The starting design is a 91-residue helical minibinder set against a nitrous oxide reduction protein from Bacillaceae. Every structure and binding outcome described here is a computational prediction, with nothing measured.

Target: MRKILVYFIGIIILSGCAGTQSFEPVEINPEIDVCEICNMSIAHENYATEIISSEGDVFKFDDIGCMVEFLEKDKSLAKDKVAKQFVRDSETGEWLELKDAFHAFHPEFWTPMANGIVTFKDQERAESYMKEQGKGELYNYERFLKHQWSWKQ

Starting binder: SKEKALKLMEEFSKELMEIAKENLDEEARLLVRLTARDVENQFEINGPKGRLIKPALLKFRHVLDVVVEAFSEEDRELVFSRYDEIKALVQ

This is the structural model for those sequences.
Amino acid sequence: MRKILVYFIGIIILSGCAGTQSFEPVEINPEIDVCEICNMSIAHENYATEIISSEGDVFKFDDIGCMVEFLEKDKSLAKDKVAKQFVRDSETGEWLELKDAFHAFHPEFWTPMANGIVTFKDQERAESYMKEQGKGELYNYERFLKHQWSWKQ
Amino acid sequence: SKEKALKLMEEFSKELMEIAKENLDEEARLLVRLTARDVENQFEINGPKGRLIKPALLKFRHVLDVVVEAFSEEDRELVFSRYDEIKALVQ
Repeated sequence: MRKILVYFIGIIILSGCAGTQSFEPVEINPEIDVCEICNMSIAHENYATEIISSEGDVFKFDDIGCMVEFLEKDKSLAKDKVAKQFVRDSETGEWLELKDAFHAFHPEFWTPMANGIVTFKDQERAESYMKEQGKGELYNYERFLKHQWSWKQ
Repeated sequence: SKEKALKLMEEFSKELMEIAKENLDEEARLLVRLTARDVENQFEINGPKGRLIKPALLKFRHVLDVVVEAFSEEDRELVFSRYDEIKALVQ
């Protein structure tokens, strides 16, 4: 296991430290990865989310609601220690930063933990999803931050 | 009880995975296995009154609703009957 700082011998040493500070999403293995909050399998990969701390620790969740609960309710990681929050486009599985994501919200939209927030890379896809469903509210990041979570009352 | 719920769920999972082996591709079988395993784990760890058993059952039910379209009518009826039996323990 590499330390943050490694000695440099040949090519292998040059790259030893960079990986722990890259703040890139880590791929999910659904057979072994479990949600940090609920300890359930991350079975629906396109709904998975991740937090990367400023120290390079990776926290994995089975959906966006568990990620928010980790920071806001459980408070296992201080918010000023968060380097990145990653979500996936629910249709394509593409990783993207939470702050760049759009969402379609309705309490009846299916999500693994029943929060009803379905994530998309593009606003147009979120709008198309809501049109197909005949309901929902479009969220950008600013509106997402104001979402009323069921555990908040 | 916790032991009764876990035993019934383990028996259901075994029966379900035999049906899935004959009718589903590998990706669908994985989803069934993982979501059923989550229900089993919640029964084992926290019992039928645990905070997370209902979410686990809902996630499992969602997968079942999709995959049973590939099952025979007889197997579909069996699967939902067993699911309802398990759900009844969670009240």

The binder lays its second and third helices across a patch of target loops. From helix 2, L30, L31 and L34 rest on the target's P30, E31, S41 and A43, while R33 forms a salt bridge with target E31. The binder's R37 and D38 hydrogen-bond to target S41, and its D38, Q42, L52 and A56 surround target M40. Farther along helix 3, P55 meets target M113, H62 meets target W110, and K59 reaches target S41, H44, D62 and P112.

What does D38I+V63L do to this design? Predicted binding is greatly reduced, and the model cannot place the binder reliably. The binder's D38 hydrogen-bonds to both the side chain and backbone of target S41, which isoleucine cannot do. That loss is a plausible cause, though V63, which only grazes target H44, changes too.

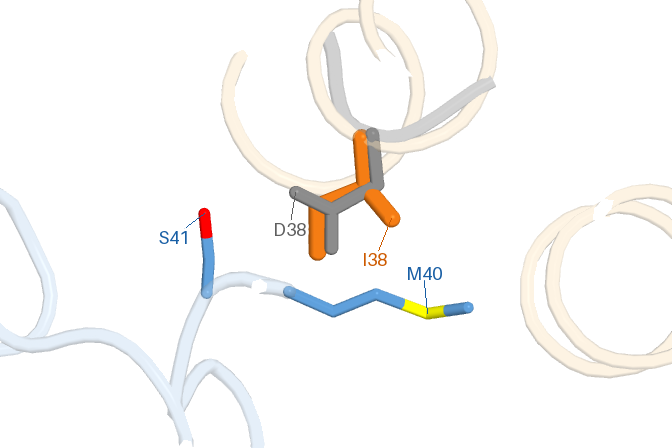
D38I, with the variant laid onto the earlier pose, shows the old side chain in gray, the new in orange and target M40 and S41 in blue. Throughout, dashed lines are the polar contacts of just the one model drawn; only those that persist from model to model count as bonds in the text.

How does L52V+K59L compare with the starting design? The predicted effect is negative. Valine at 52 still touches target C38 and M40. Leucine at 59 lies against target H44 and W110 but gives up lysine's hydrogen bond to the S41 backbone and salt bridge to D62, which may be the cost. Two new links, binder Q42 to the target C38 backbone and binder R51 to target E69, do not compensate.

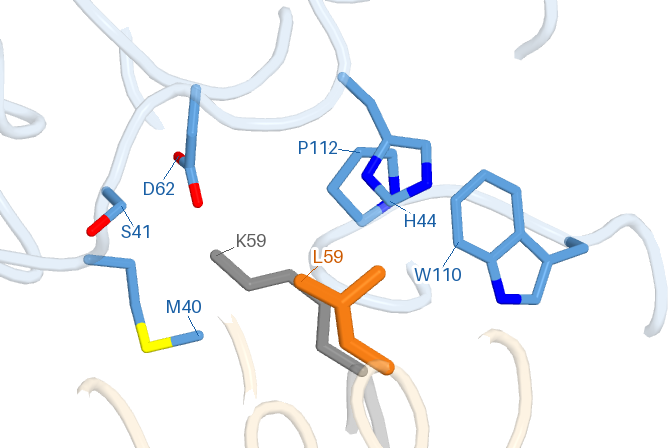
K59L is shown among target M40, S41, H44, D62, W110 and P112.

What happens with L31I+H62F? The variant is less likely to bind, by the model. Isoleucine at 31 only brushes target A43, where leucine sat snugly. Phenylalanine at 62 keeps the contact with target W110 but lacks histidine's polar nitrogens. Either swap could be responsible.

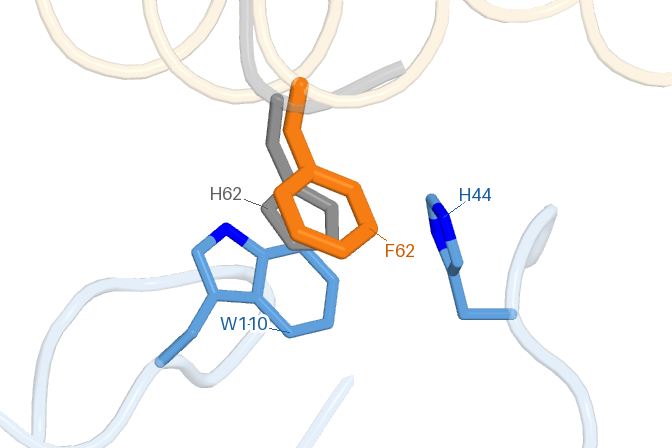
H62F is shown beside target H44 and W110.

How does the binder respond to D38E+A56E? The pair is predicted to be severely damaging, leaving no dependable pose. Glutamate keeps the charge at 38, but its extra carbon may overshoot target S41. At 56, a large charged group replaces a methyl next to the greasy target M40, another possible source of trouble.

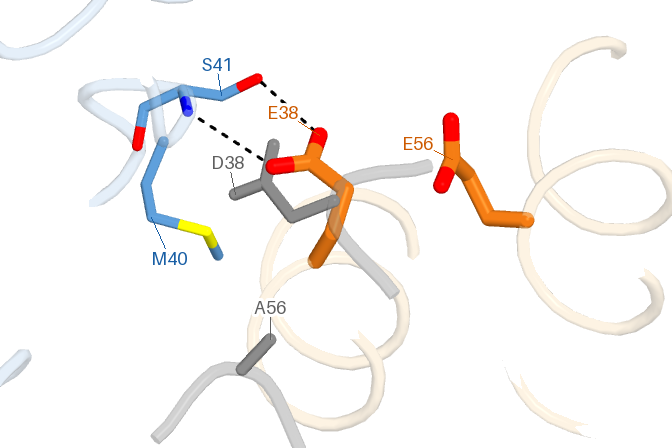
D38E and A56E are shown with target M40 and S41.

What comes of L30N+R37N? Predicted binding is reduced. Asparagine at 30 trades leucine's packing against target E31 for a hydrogen bond, while the short asparagine at 37 loses arginine's bond to target S41. A hydrogen bond near the surface competes with water, so it may not repay what is lost.

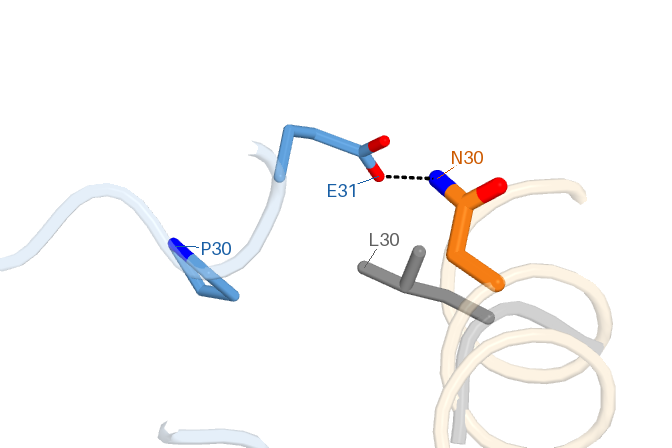
L30N is shown next to target P30 and E31.

Where does D38L+L52V lead? The predicted effect is strongly negative, and the binder's position becomes uncertain. The pose survives L52V in round 2, so suspicion falls on leucine at 38, whose side chain cannot hydrogen-bond to target S41.

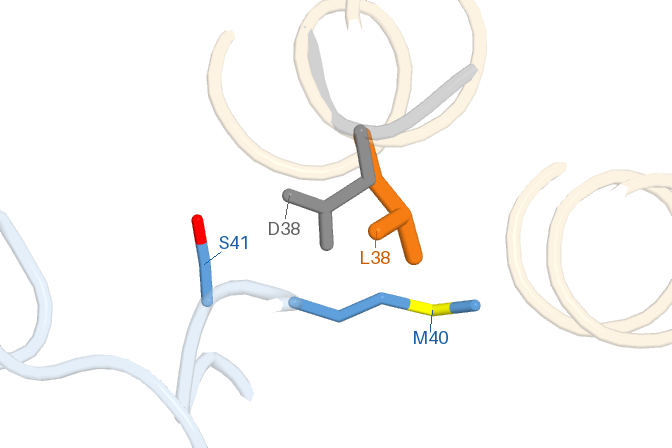
D38L, with the variant laid onto the earlier pose, is shown near target M40 and S41.

What is the effect of L52F+S81E? It is predicted to be advantageous, and this variant becomes the working design. Leucine at 52 touches target C38 and M40, and the broader phenylalanine ring adds I37 and M113. Fuller coverage of this hydrophobic patch is the likely benefit, since position 81, on helix 4, has no lasting target contact. The Q42 and R51 links from round 2 also return, with binder R51 close to the like-charged target K73.

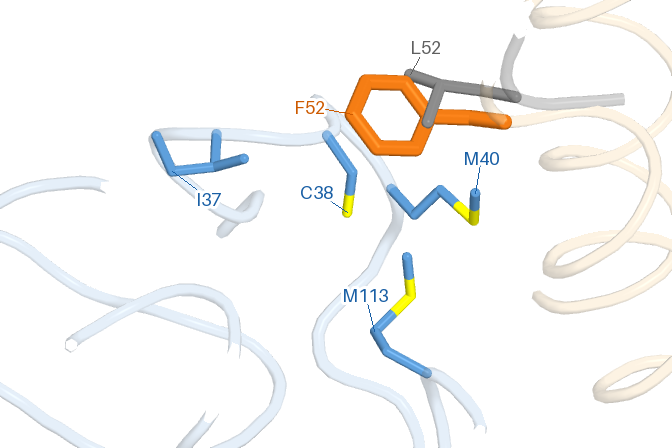
L52F is shown with target I37, C38, M40 and M113.

How does the working design take R33H+R37Y? Predicted binding is essentially unchanged, and the swaps are not kept. Neither new residue holds on to the target, so the salt bridge to its E31 and a hydrogen bond to its S41 both disappear. These arginine contacts seem dispensable, which makes L30N the likelier culprit in round 5.

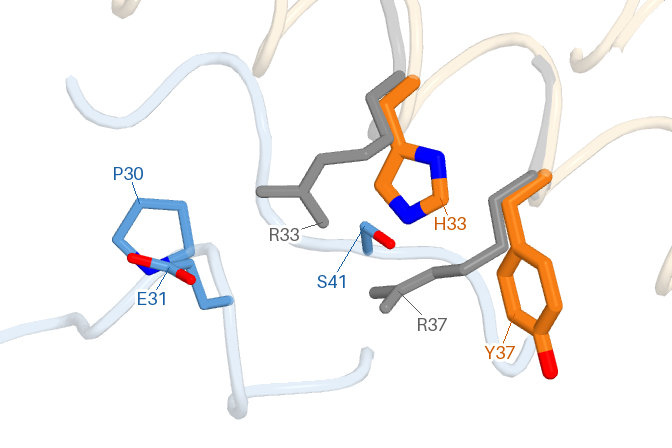
R33H and R37Y are shown near target P30, E31 and S41.

What follows from L34E+D38E? By the model, this variant is far less likely to bind, and no convincing pose emerges. The binder's L34 nestles among target P30, S41 and A43, where a charge would probably be costly to bury. Glutamate at 38 may again be too long, but the two effects cannot be separated.

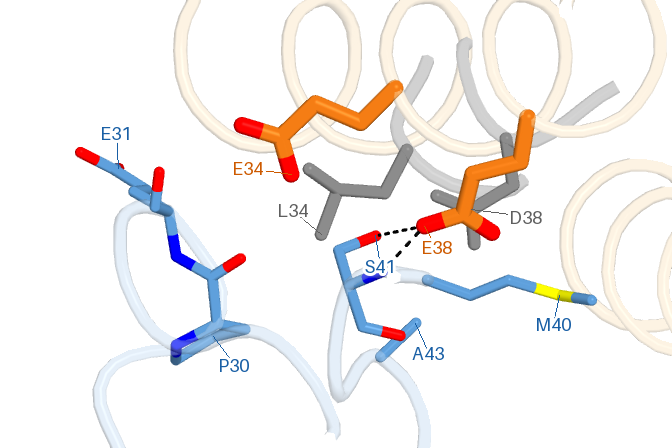
L34E and D38E are shown with target P30, E31, M40, S41 and A43.

How does L30S+K59V fare? The pair is predicted to be damaging. Serine at 30, like asparagine, exchanges packing for a hydrogen bond to target E31. Valine at 59 touches target M40 and P112 but cannot bond to the S41 backbone. The binder also seems to shift: its L34 leaves target S41 and A43 for E31, its F52 leaves M40, and its L58 meets W110 and A114.

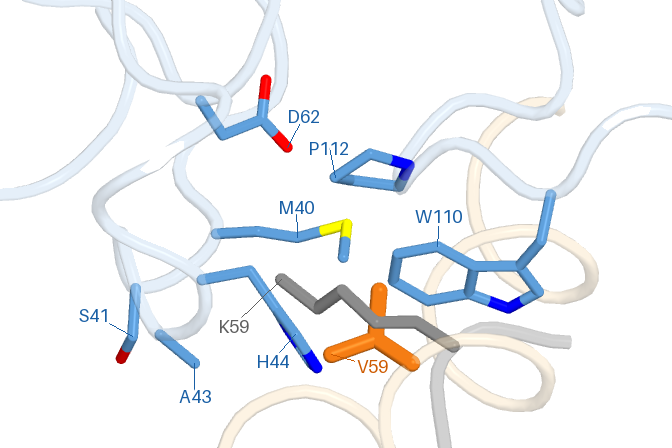
K59V is shown among target M40, S41, H44, D62, W110 and P112.

What does N41T+F60L bring? Predicted binding is improved, and both swaps join the working design. Threonine at 41 just reaches target N39, position 60 stays clear of the target, and binder F52 loses touch with target M40. These contacts do not explain the gain, which might come from packing within the binder.

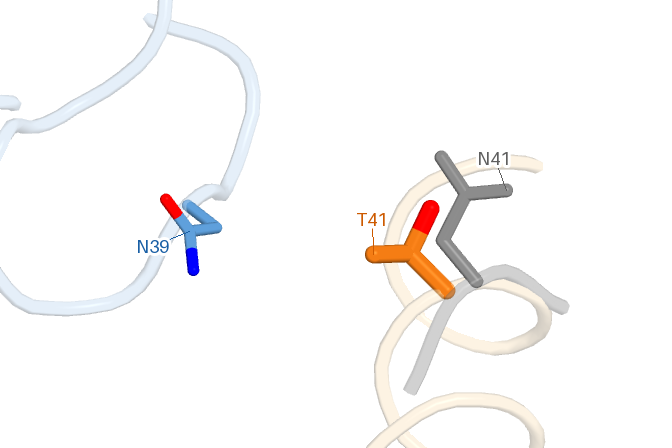
N41T is shown beside target N39.

What about P55E+H62T? The predicted effect is negative, so the working design stands. Glutamate at 55 still lies against target M113, but brings a charge to a nonpolar neighbor. Threonine at 62 keeps touching target W110 and adds a hydrogen bond to it, and binder K59 regains its salt bridge to target D62. The charge at 55 or the lost ring at 62 may outweigh those additions.

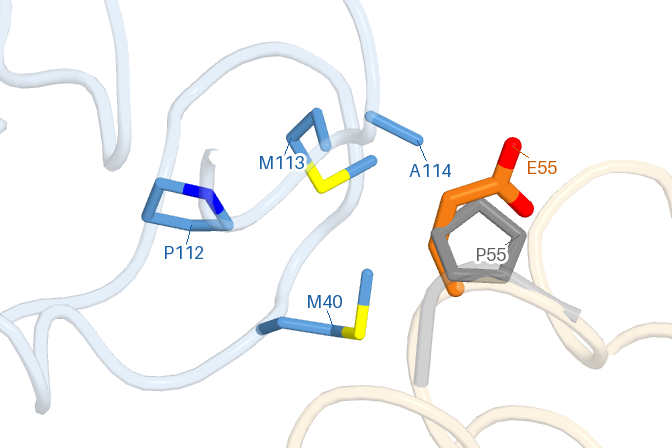
P55E is shown with target M40, P112, M113 and A114.

How does R33H+P55G turn out? Predicted binding is sharply reduced, although binder K59 again pairs with target D62. Histidine at 33 drops the salt bridge to target E31, a loss that is tolerated in round 8. Glycine at 55 is therefore the stronger suspect: lacking a side chain, it leaves target M113, only skims P112 and may loosen the helix.

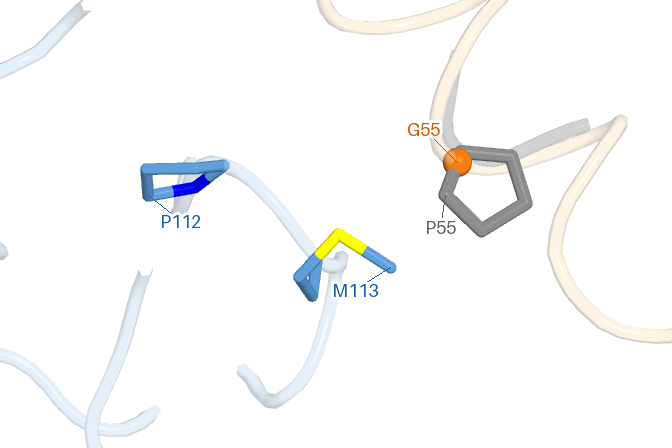
P55G is shown near target P112 and M113.

What does the model make of P55V+V66P? The variant is more likely to bind, by the model, and becomes the working design. Valine keeps proline's contact with target M113, and position 66 has no persistent target contact before or after. Binder K59 even loses its hydrogen bond to the target S41 backbone. The contacts leave the gain unexplained, though exchanging prolines could adjust the shape of helix 3.

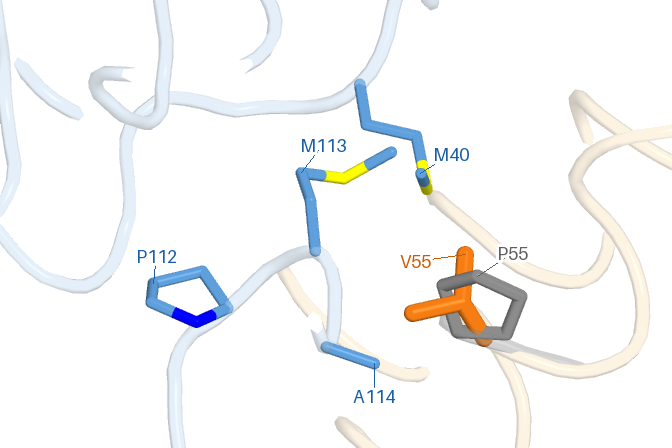
P55V is shown with target M40, P112, M113 and A114.

What changes with V55A+Y83W? The pair is predicted to be tolerated, with no clear gain, and is not carried forward. Alanine at 55 still meets target M113, suggesting that a single methyl suffices. Position 83 stays out of the interface, while binder R51 picks up a contact with target W151.

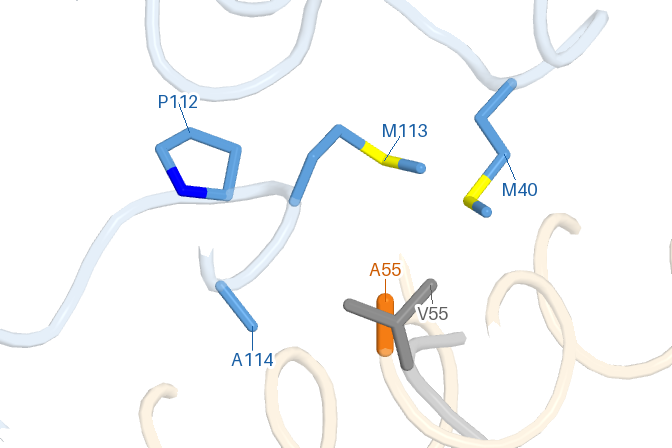
V55A is shown with target M40, P112, M113 and A114.

How does R37K+V55L compare? Predicted binding stays about level, and the working design is retained. Lysine at 37 loses the hydrogen bond to target S41, again with no evident penalty. Leucine at 55 keeps target M113 covered, so this spot appears to accept nonpolar side chains of several sizes. Binder R51 touches target W151, and binder F52 regains target M40.

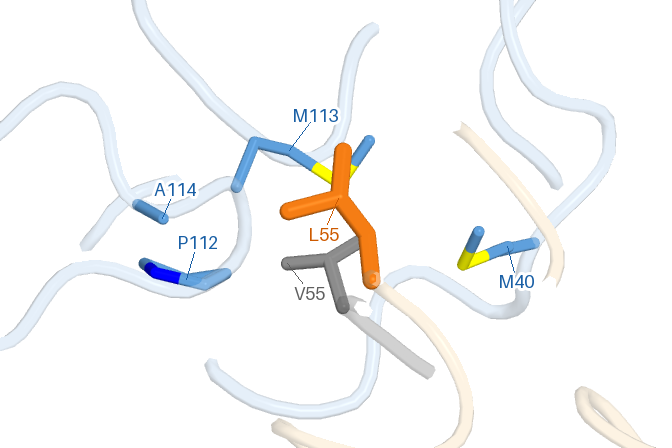
V55L is shown with target M40, P112, M113 and A114.

The best design overall comes from round 14 and carries N41T+L52F+P55V+F60L+V66P+S81E. Its predicted binding is far better than that of the starting design, and its interface is modelled with confidence.

Final binder: SKEKALKLMEEFSKELMEIAKENLDEEARLLVRLTARDVETQFEINGPKGRFIKVALLKLRHVLDPVVEAFSEEDRELVFERYDEIKALVQ

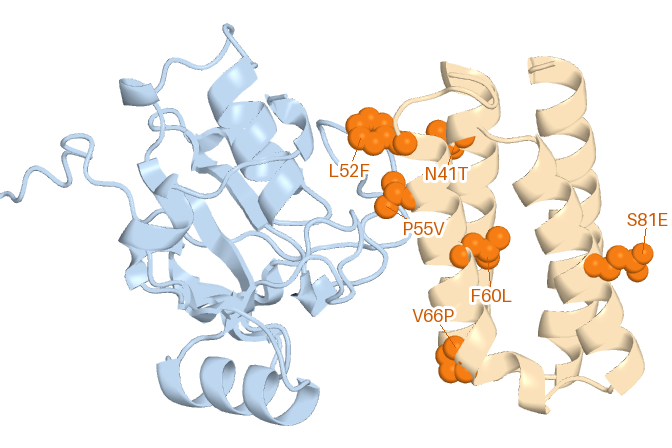
The final complex shows the target in pale blue, the binder in pale orange and the side chains that differ from the start as orange spheres.

Because every round pairs two swaps, what this target wants from any single position is an inference. The predictions most consistently favor aspartate at binder position 38, lying against target M40 and hydrogen-bonding to S41. Every variant with isoleucine, leucine or glutamate there loses its pose. Around it, they favor hydrophobic coverage: phenylalanine at 52 over target C38 and M113, valine, alanine or leucine at 55 against M113, and leucines at 30, 31 and 34 along target P30, E31 and A43. They also favor keeping lysine at 59, beside target H44 and P112, and histidine at 62, against target W110. The binder's arginines at 33 and 37 appear replaceable.

The predictions argue against glycine at 55, glutamate at 34, 55 or 56, small polar residues at 30, and leucine or valine at 59. Extra hydrogen bonds and salt bridges do not by themselves improve predicted binding here, and positions with little or no target contact may still matter.